Engineer: The target is an ArsR family transcriptional regulator from Carnobacterium: MEQDYKVYAKALKVLSDETRLKIIDLLGDGELCACDLLREFSITQPTLSYHMKTLCDSGLVVSRKDGSMVKYTIDHESLNALKTFFKHMSSGMPV

My starting nanobody is: QVQLVESGGGLVQPGRSLRLSCAASGYTDDILWMAWYRQAPGKQRELVASINLFGKTDYADSVKGRFTISRDNGKNTVYLQMNSLKPEDTAVYYCNVNGDDYWGQGTQVTVSS

Folding the sequences together gives this model.
């Protein structure tokens, strides 16, 4: 994977939000729908939808339709890319 | 002002290839998701391919295996490599950013012998 600091900077900006960090944490336990997520926050459905769109557009979260319901999961490959990036940064290489 | 400029279309014979480009400018928000749509005469605009920030792609069934979407995050540019072109691929092709309701003029692709 080529180092693309613009990709990582944008991804980190996506994660620099308390609500989106908690959403990622909650999805760590498996697939959830919007109703499941709304129960964990005191936010409106439009506000949650904005957060989920941002997460999905980034690729950190994947959505799928299940009938009339939308369900969300973590994209572990994308999350692991961030982990690998941080691991590379901690290698002690000079800047 | 937001601008989307599509290029690379043309008239080609079936089985040939074209590479489309789209440059996005004027966006104040980060560009996370990019896509190509197409609209054939008398039909609704349809999603052809999409790519997220980490480079994960999704394709319409009609183009899987023949089309490849890619992006250059440094230039806010999205590309569509179209191989094994068919007459059914004839359409005006449009790019899109973040699912927003901003559209350029598009680029015409015509596949005919």
């Amino acid at each position: 994977m080529e180092q693309d600091y613009k990709v990582y900077a944008k991804a980190l900006k996506v994660l620099s939000d308390e609500t989106r960090l908690k959403i990622i944490d909650l999805l760590g336990d498996g697939e959830l729908c919007a109703c499941d997520l709304l129960r964990e926050f005191s936010i409106t459905q439009p506000t949650l939808s904005y957060h989920m769109k941002t997460l999905c557009d980034s690729g950190l979260v994947v959505s799928r339709k299940d009938g009339s319901m939308v369900k969300y999961t973590i994209d572990h490959e994308s999350l692991n890319a961030l982990k690998t990036f941080f691991k590379h940064m901690s290698s002690g290489m000079p800047v | 002002q937001v601008q989307l400029v599509e290029s690379g279309g043309g008239l080609v014979q079936p089985g040939r290839s074209l590479r489309l480009s789209c440059a996005a400018s004027g966006y104040t928000d980060d560009i996370l998701w990019m896509a190509w749509y197409r609209q054939a005469p008398g039909k609704q605009r349809e999603l052809v391919a999409s790519i997220n920030l980490f480079g994960k792609t999704d394709y319409a069934d009609s183009v899987k295996g023949r089309f490849t979407i890619s992006r250059d995050n440094g230039k806010n540019t999205v590309y569509l490599q179209m191989n094994s072109l068919k007459p059914e691929d004839t359409a005006v092709y449009y790019c899109n950013v973040n699912g927003d309701d901003y559209w350029g003029q598009g680029t015409q692709v015509t596949v005919s012998s």

How does it sit?

Analyst: All structures and outcomes here are computed, not measured. Numbering is sequential along each chain, not an antibody scheme, and residues are the nanobody's unless marked as the target's.

In CDR2, L53 and F54 lie against a largely nonpolar patch around target V7 and A11, while K56 pairs with target D75 and E77. In CDR1, L32 and W33 rest on target D57, and D30 pairs with target K13. In CDR3, N98 makes a backbone hydrogen bond to target K53.

Engineer: W33 leans on target D57. Does predicted binding survive W33->R intact?

Analyst: Yes, about intact. Arginine also rests on target D57, but forms no salt bridge despite its opposite charge. The starting design remains the current lead.

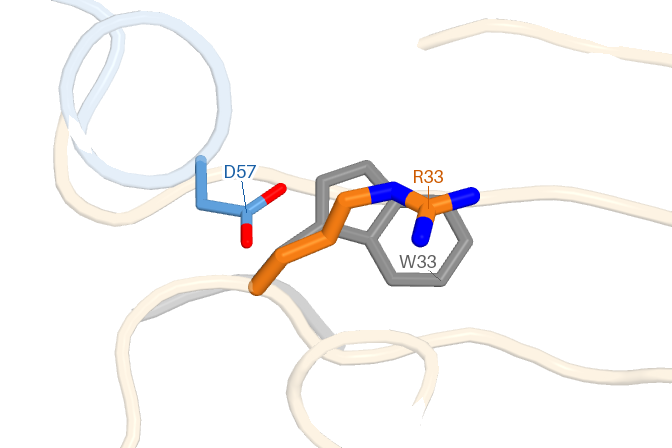
W33->R beside target D57, with the old side chain gray, the new one orange and target residues blue. Dashes in these pictures mark polar contacts in a single prediction; some don't hold up in repeat predictions, and the text doesn't count them.

Engineer: D30 touches target K10 and K13, W33 target D57, and L53 target V7, K10, A11 and S58. Would ordering D30->Q, W33->Y and L53->H give me a better predicted binder?

Analyst: No, a far worse one, with no reliable placement. Losing a salt bridge or making position 53 polar could each contribute.

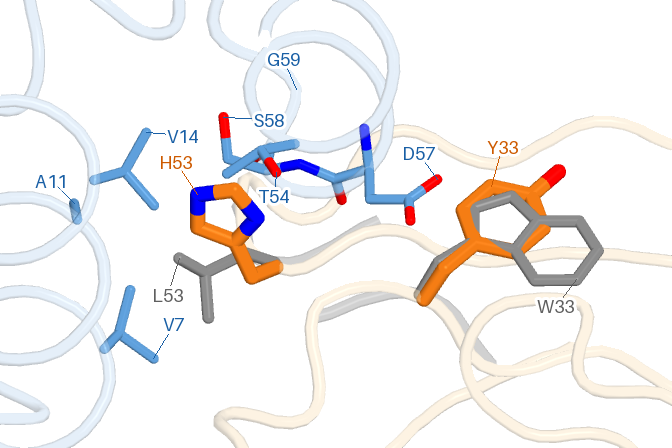
L53->H and W33->Y, laid onto the earlier pose, near target V7, A11 and D57.

Engineer: I31's backbone bonds to target K10, while T28 and D58 lack steady contacts. Would T28->D, I31->F and D58->K be worth keeping?

Analyst: No, predicted binding declines sharply. No dependable pose emerges, so contacts cannot say which edit is responsible.

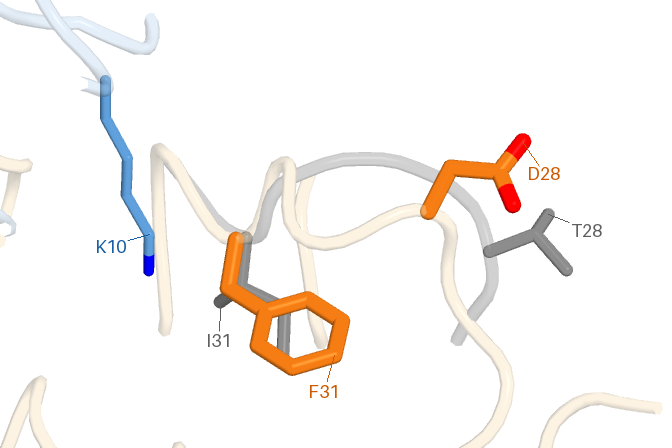
I31->F and T28->D near target K10.

Engineer: L53 covers target V7 and A11, and F54 also reaches target L60, S78, A81 and L82. Does binding survive L53->Y with F54->I?

Analyst: No, it is predicted to weaken greatly, and the pose becomes uncertain. Moving the ring from 54 to 53 may mismatch the patch's shape.

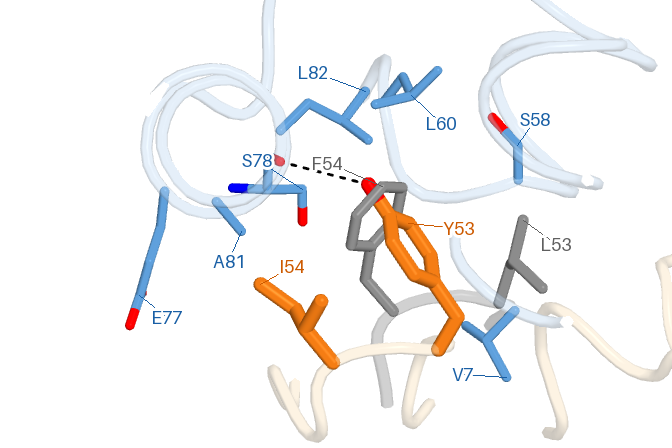
L53->Y and F54->I near target V7, L60 and L82.

Engineer: L53 meets target V7, K10, A11 and S58. Would L53->I alone give me a better binder?

Analyst: No, a worse one is predicted. Isoleucine keeps only target K10 and A11, and F54 loses target A11 and L82. Branching nearer the backbone may shift the loop's packing.

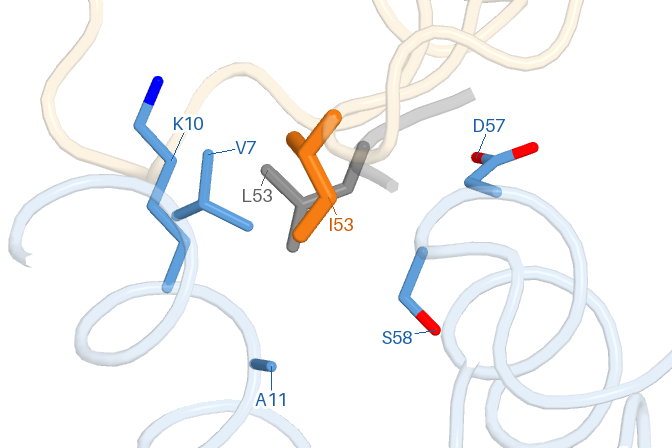
L53->I among target V7, K10, A11 and S58.

Engineer: D101 in CDR3 has no steady partner. Would D101->E be worth adopting?

Analyst: Not especially; predicted binding barely changes. Glutamate finds no partner either. The links from I31 to target K10 and K56 to target E77 disappear at little apparent cost.

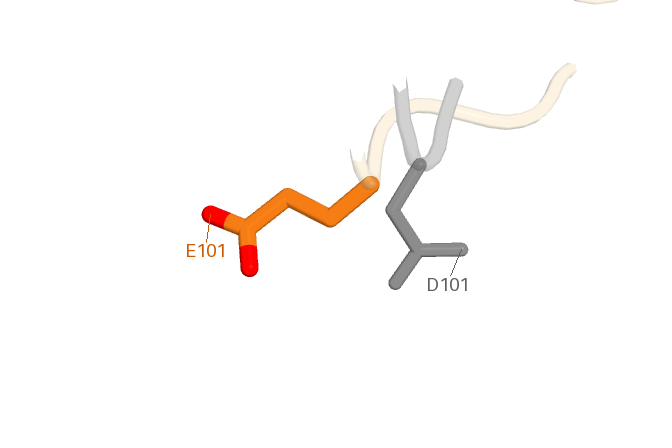
D101->E, with no target residue close enough to draw.

Engineer: L53 and F54 share the nonpolar patch, and G99 in CDR3 touches nothing consistently. Does binding survive L53->I, F54->W and G99->T?

Analyst: Yes, and it is predicted to improve, making this the current lead. I53 touches target V7 and K10. W54 leaves target L60 but adds target Y8 and G59, and hydrogen-bonds to target S58's backbone. T99 hydrogen-bonds to target D57. Since L53->I alone hurt, the larger ring with its NH, the new hydroxyl, or both probably compensate.

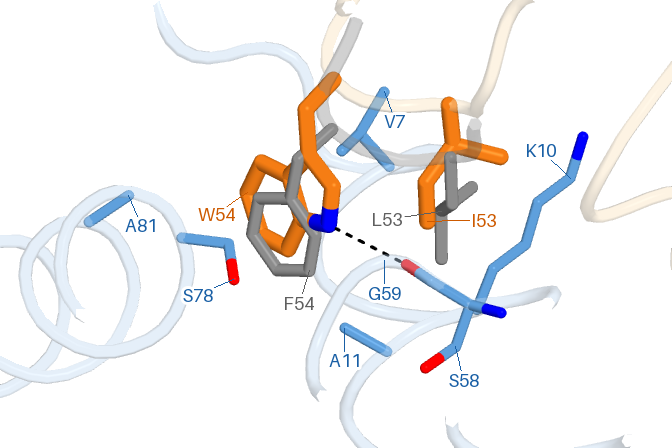
F54->W and L53->I near target V7, S58 and G59.

Engineer: N98's backbone bonds to target K53. Would ordering N98->D give me a better binder than I have now?

Analyst: No, a worse one, by prediction. The bond stays, but aspartate sits near negative target D57. Repulsion may contribute, as may losing asparagine's particular fit.

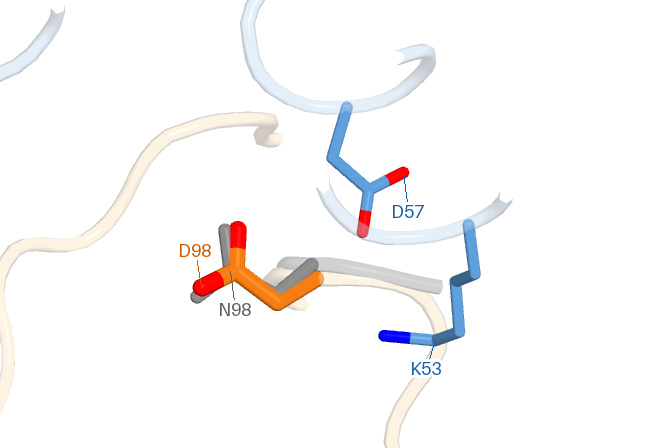
N98->D beside target K53 and D57.

Engineer: W33 still rests on target D57. Would W33->N be worth keeping?

Analyst: Yes, predicted binding improves, and this becomes the current lead. Asparagine keeps that contact, and L32 gains target K10. The big ring seems unnecessary, though the contacts explain little more.

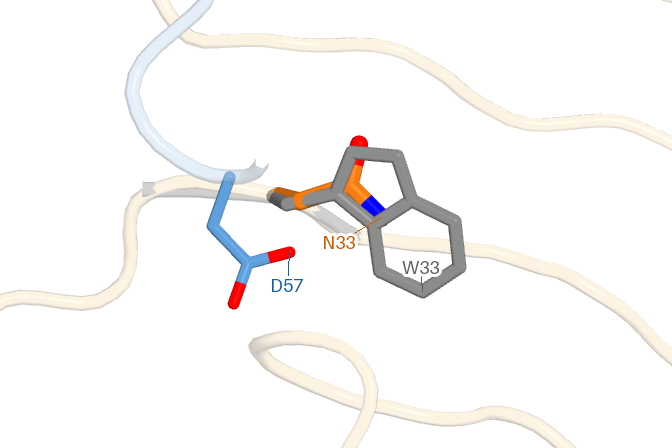
W33->N beside target D57.

Engineer: L32 now touches target K10, V14, D57 and S58. Does binding survive L32->Q intact?

Analyst: No, modelled binding weakens. Glutamine bonds to target K10's backbone, and N33 gains a backbone bond with target D57, but contact with target V14 goes. Nonpolar packing seems worth more here than those bonds.

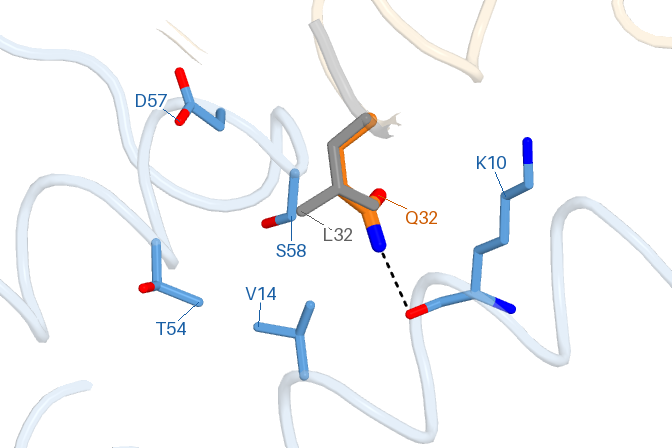
L32->Q among target K10, V14, D57 and S58.

Engineer: L32 and N33 both meet target D57, and N52 in CDR2 grazes target D57 and G59. Would L32->P, N33->H and N52->I make a better binder?

Analyst: No, a far worse one is predicted, without a trustworthy pose. Proline might distort CDR1, but the edits' effects cannot be separated.

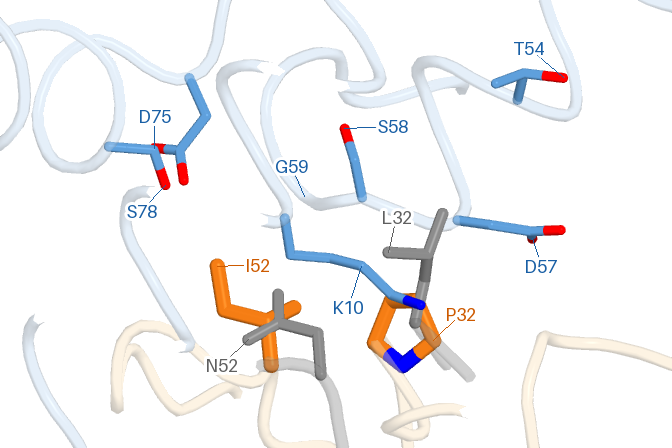
L32->P and N52->I near target K10, D57 and G59.

Engineer: I53 touches target V7 and K10, and W54 spans the patch. Would I53->M with W54->L be worth adopting?

Analyst: No, predicted binding falls steeply. Methionine meets target K10, A11 and S58, but leucine keeps only target V7 and S78, and CDR1 loses contacts with target K10. Leucine is probably too small to replace the ring.

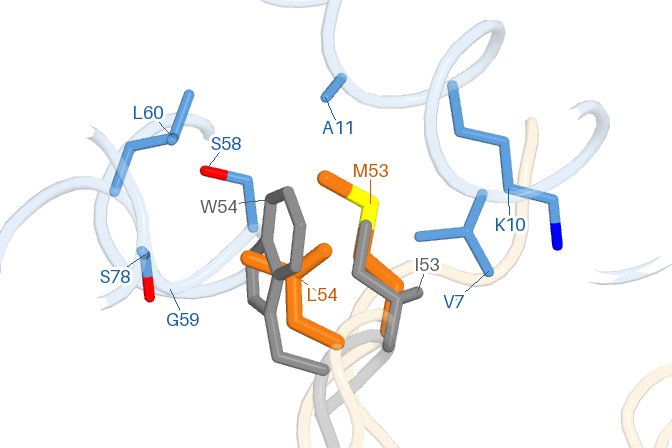
W54->L and I53->M near target V7, A11 and S78.

Engineer: N98 holds target K53 through its backbone. Does binding survive N98->G?

Analyst: No, it weakens greatly in the prediction. That bond persists, but T99 loses target D57 and L32 loses target K10, despite added CDR2 contacts. Asparagine may help shape CDR3.

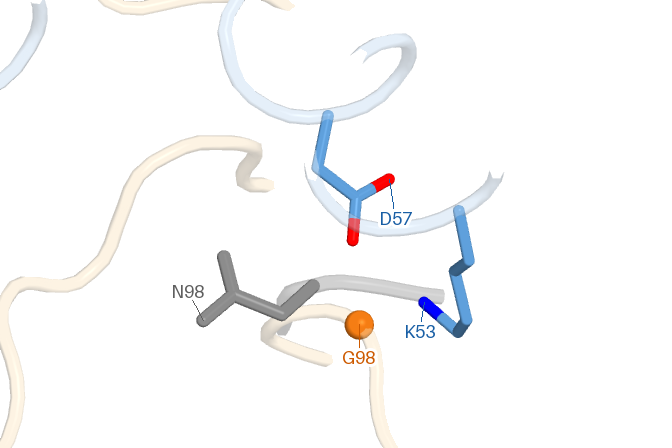
N98->G beside target K53 and D57.

Engineer: At that same contact with target K53, would ordering N98->E give me a better binder?

Analyst: No, a far worse one is expected. The backbone bond remains and D101 pairs with target K53, but glutamate brings like charge near target D57. Since glycine also hurt, asparagine's fit probably matters beyond charge.

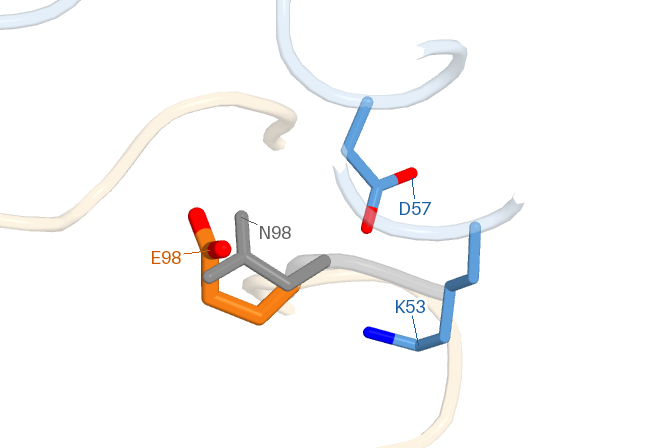
N98->E beside target K53 and D57.

Engineer: I53 and W54 cover the patch, and T99 bonds to target D57. Would I53->L, W54->F and T99->D be worth keeping?

Analyst: No, predicted binding drops sharply. Phenylalanine loses target Y8 and the bond to target S58, while aspartate puts like charge beside target D57 in place of a hydrogen bond. Both plausibly hurt.

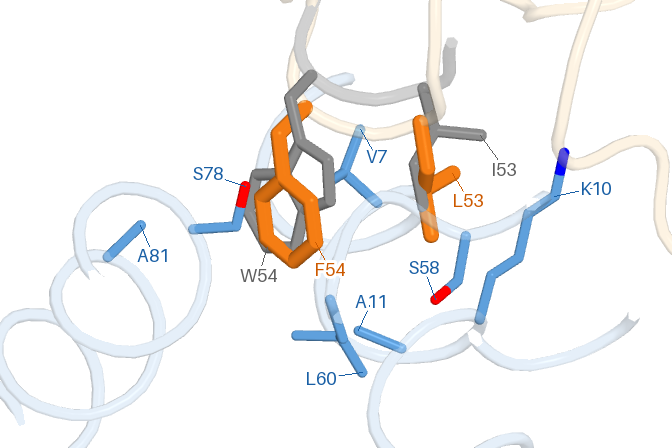
W54->F and I53->L near target V7, A11 and S58.

Engineer: W54 bonds to target S58, and N98 to target K53. Does binding survive W54->F with N98->S?

Analyst: No, computed binding is much weaker. Phenylalanine covers less of the patch, and serine only brushes target K53 and D57. Both hydrogen bonds vanish, so either edit could be responsible.

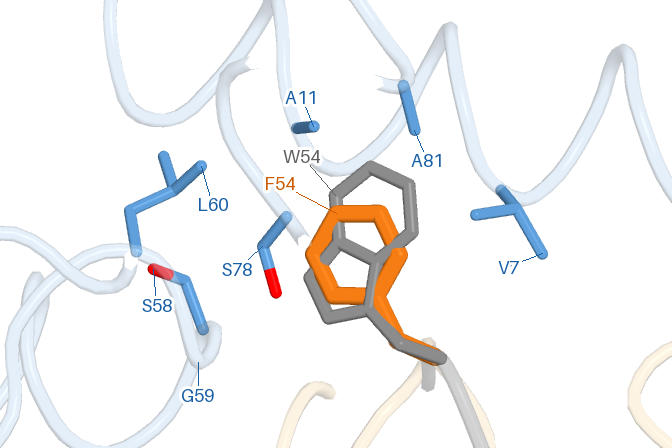
W54->F among target V7, G59, L60 and S78.

Engineer: N33 rests on target D57, and D101 has no steady contact. Would N33->R with D101->E give me a better binder?

Analyst: Yes, a better one is predicted, and it becomes the current lead. R33 stays on target D57. E101, though near that acid, forms a salt bridge with target K53, perhaps through its longer reach. T99 adds contacts with both target residues, and T28's backbone bonds to target K10, while N98 loses its bond. R33 and E101 were each neutral in the starting design, so the benefit seems to depend on context.

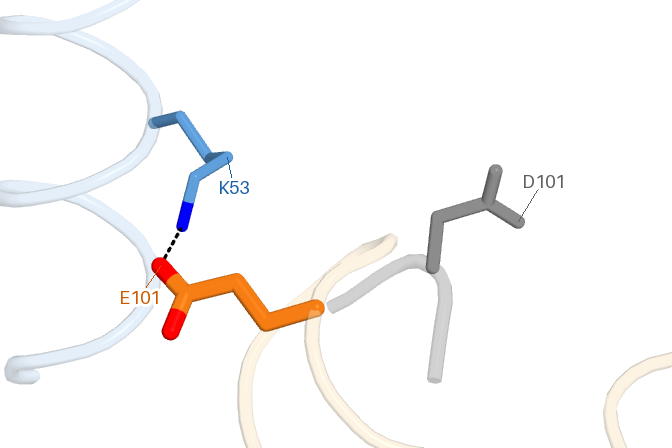
D101->E beside target K53, with the old binder laid onto the new pose.

Engineer: R33 touches target D57, while I53 and W54 share target V7 and A11. Would R33->Y, I53->Y and W54->L be worth adopting?

Analyst: No, predicted binding declines greatly, leaving no reliable pose. A ring at 53 with a smaller residue at 54 may again fit poorly, though no edit is isolated.

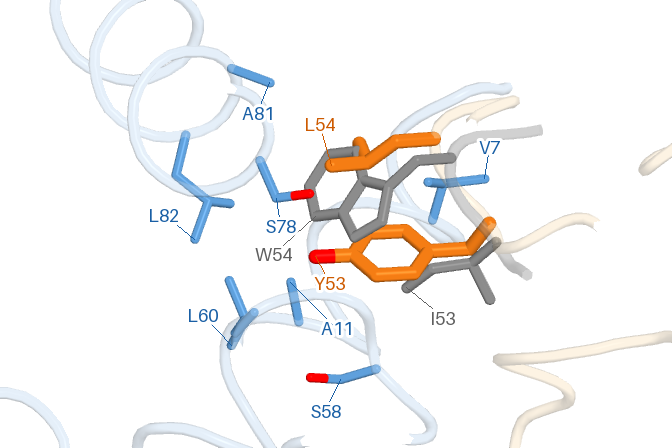
W54->L and I53->Y near target V7, A11 and L82.

Engineer: Which design is best overall?

Analyst: The one carrying W33->R, L53->I, F54->W, G99->T and D101->E. It is predicted to bind far better than the start, with a confidently modelled interface: QVQLVESGGGLVQPGRSLRLSCAASGYTDDILRMAWYRQAPGKQRELVASINIWGKTDYADSVKGRFTISRDNGKNTVYLQMNSLKPEDTAVYYCNVNTDEYWGQGTQVTVSS

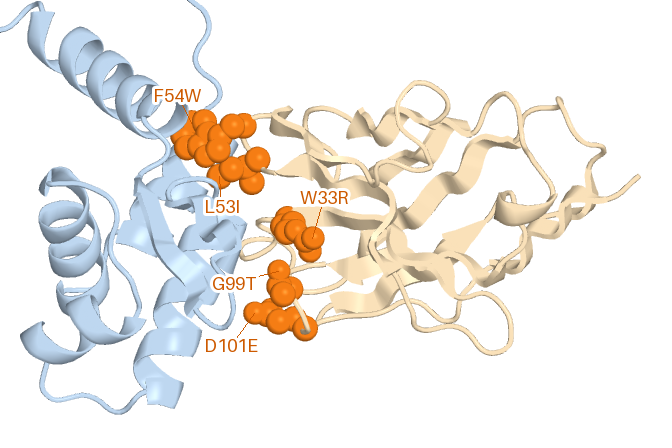
The final complex, target pale blue and binder pale orange, with side chains that differ from the start as orange spheres.

Engineer: What does this target want from a binder?

Analyst: The predictions favor tryptophan at 54, covering target V7, Y8, A11, A81 and L82 and bonding to target S58's backbone. Beside it they favor an aliphatic residue at 53, and leucine at 32 against target V14.

Around target K53 and D57 they favor polar side chains: asparagine at 98, threonine's hydroxyl at 99, and glutamate at 101 together with arginine at 33. Support for the residues at 54, 99 and 101 comes from combined edits. D30 and K56 supply flanking salt bridges to target K13 and D75.

They disfavor acids at 98 or 99, glycine at 98, glutamine at 32, and combinations that put a ring at 53 or shrink 54.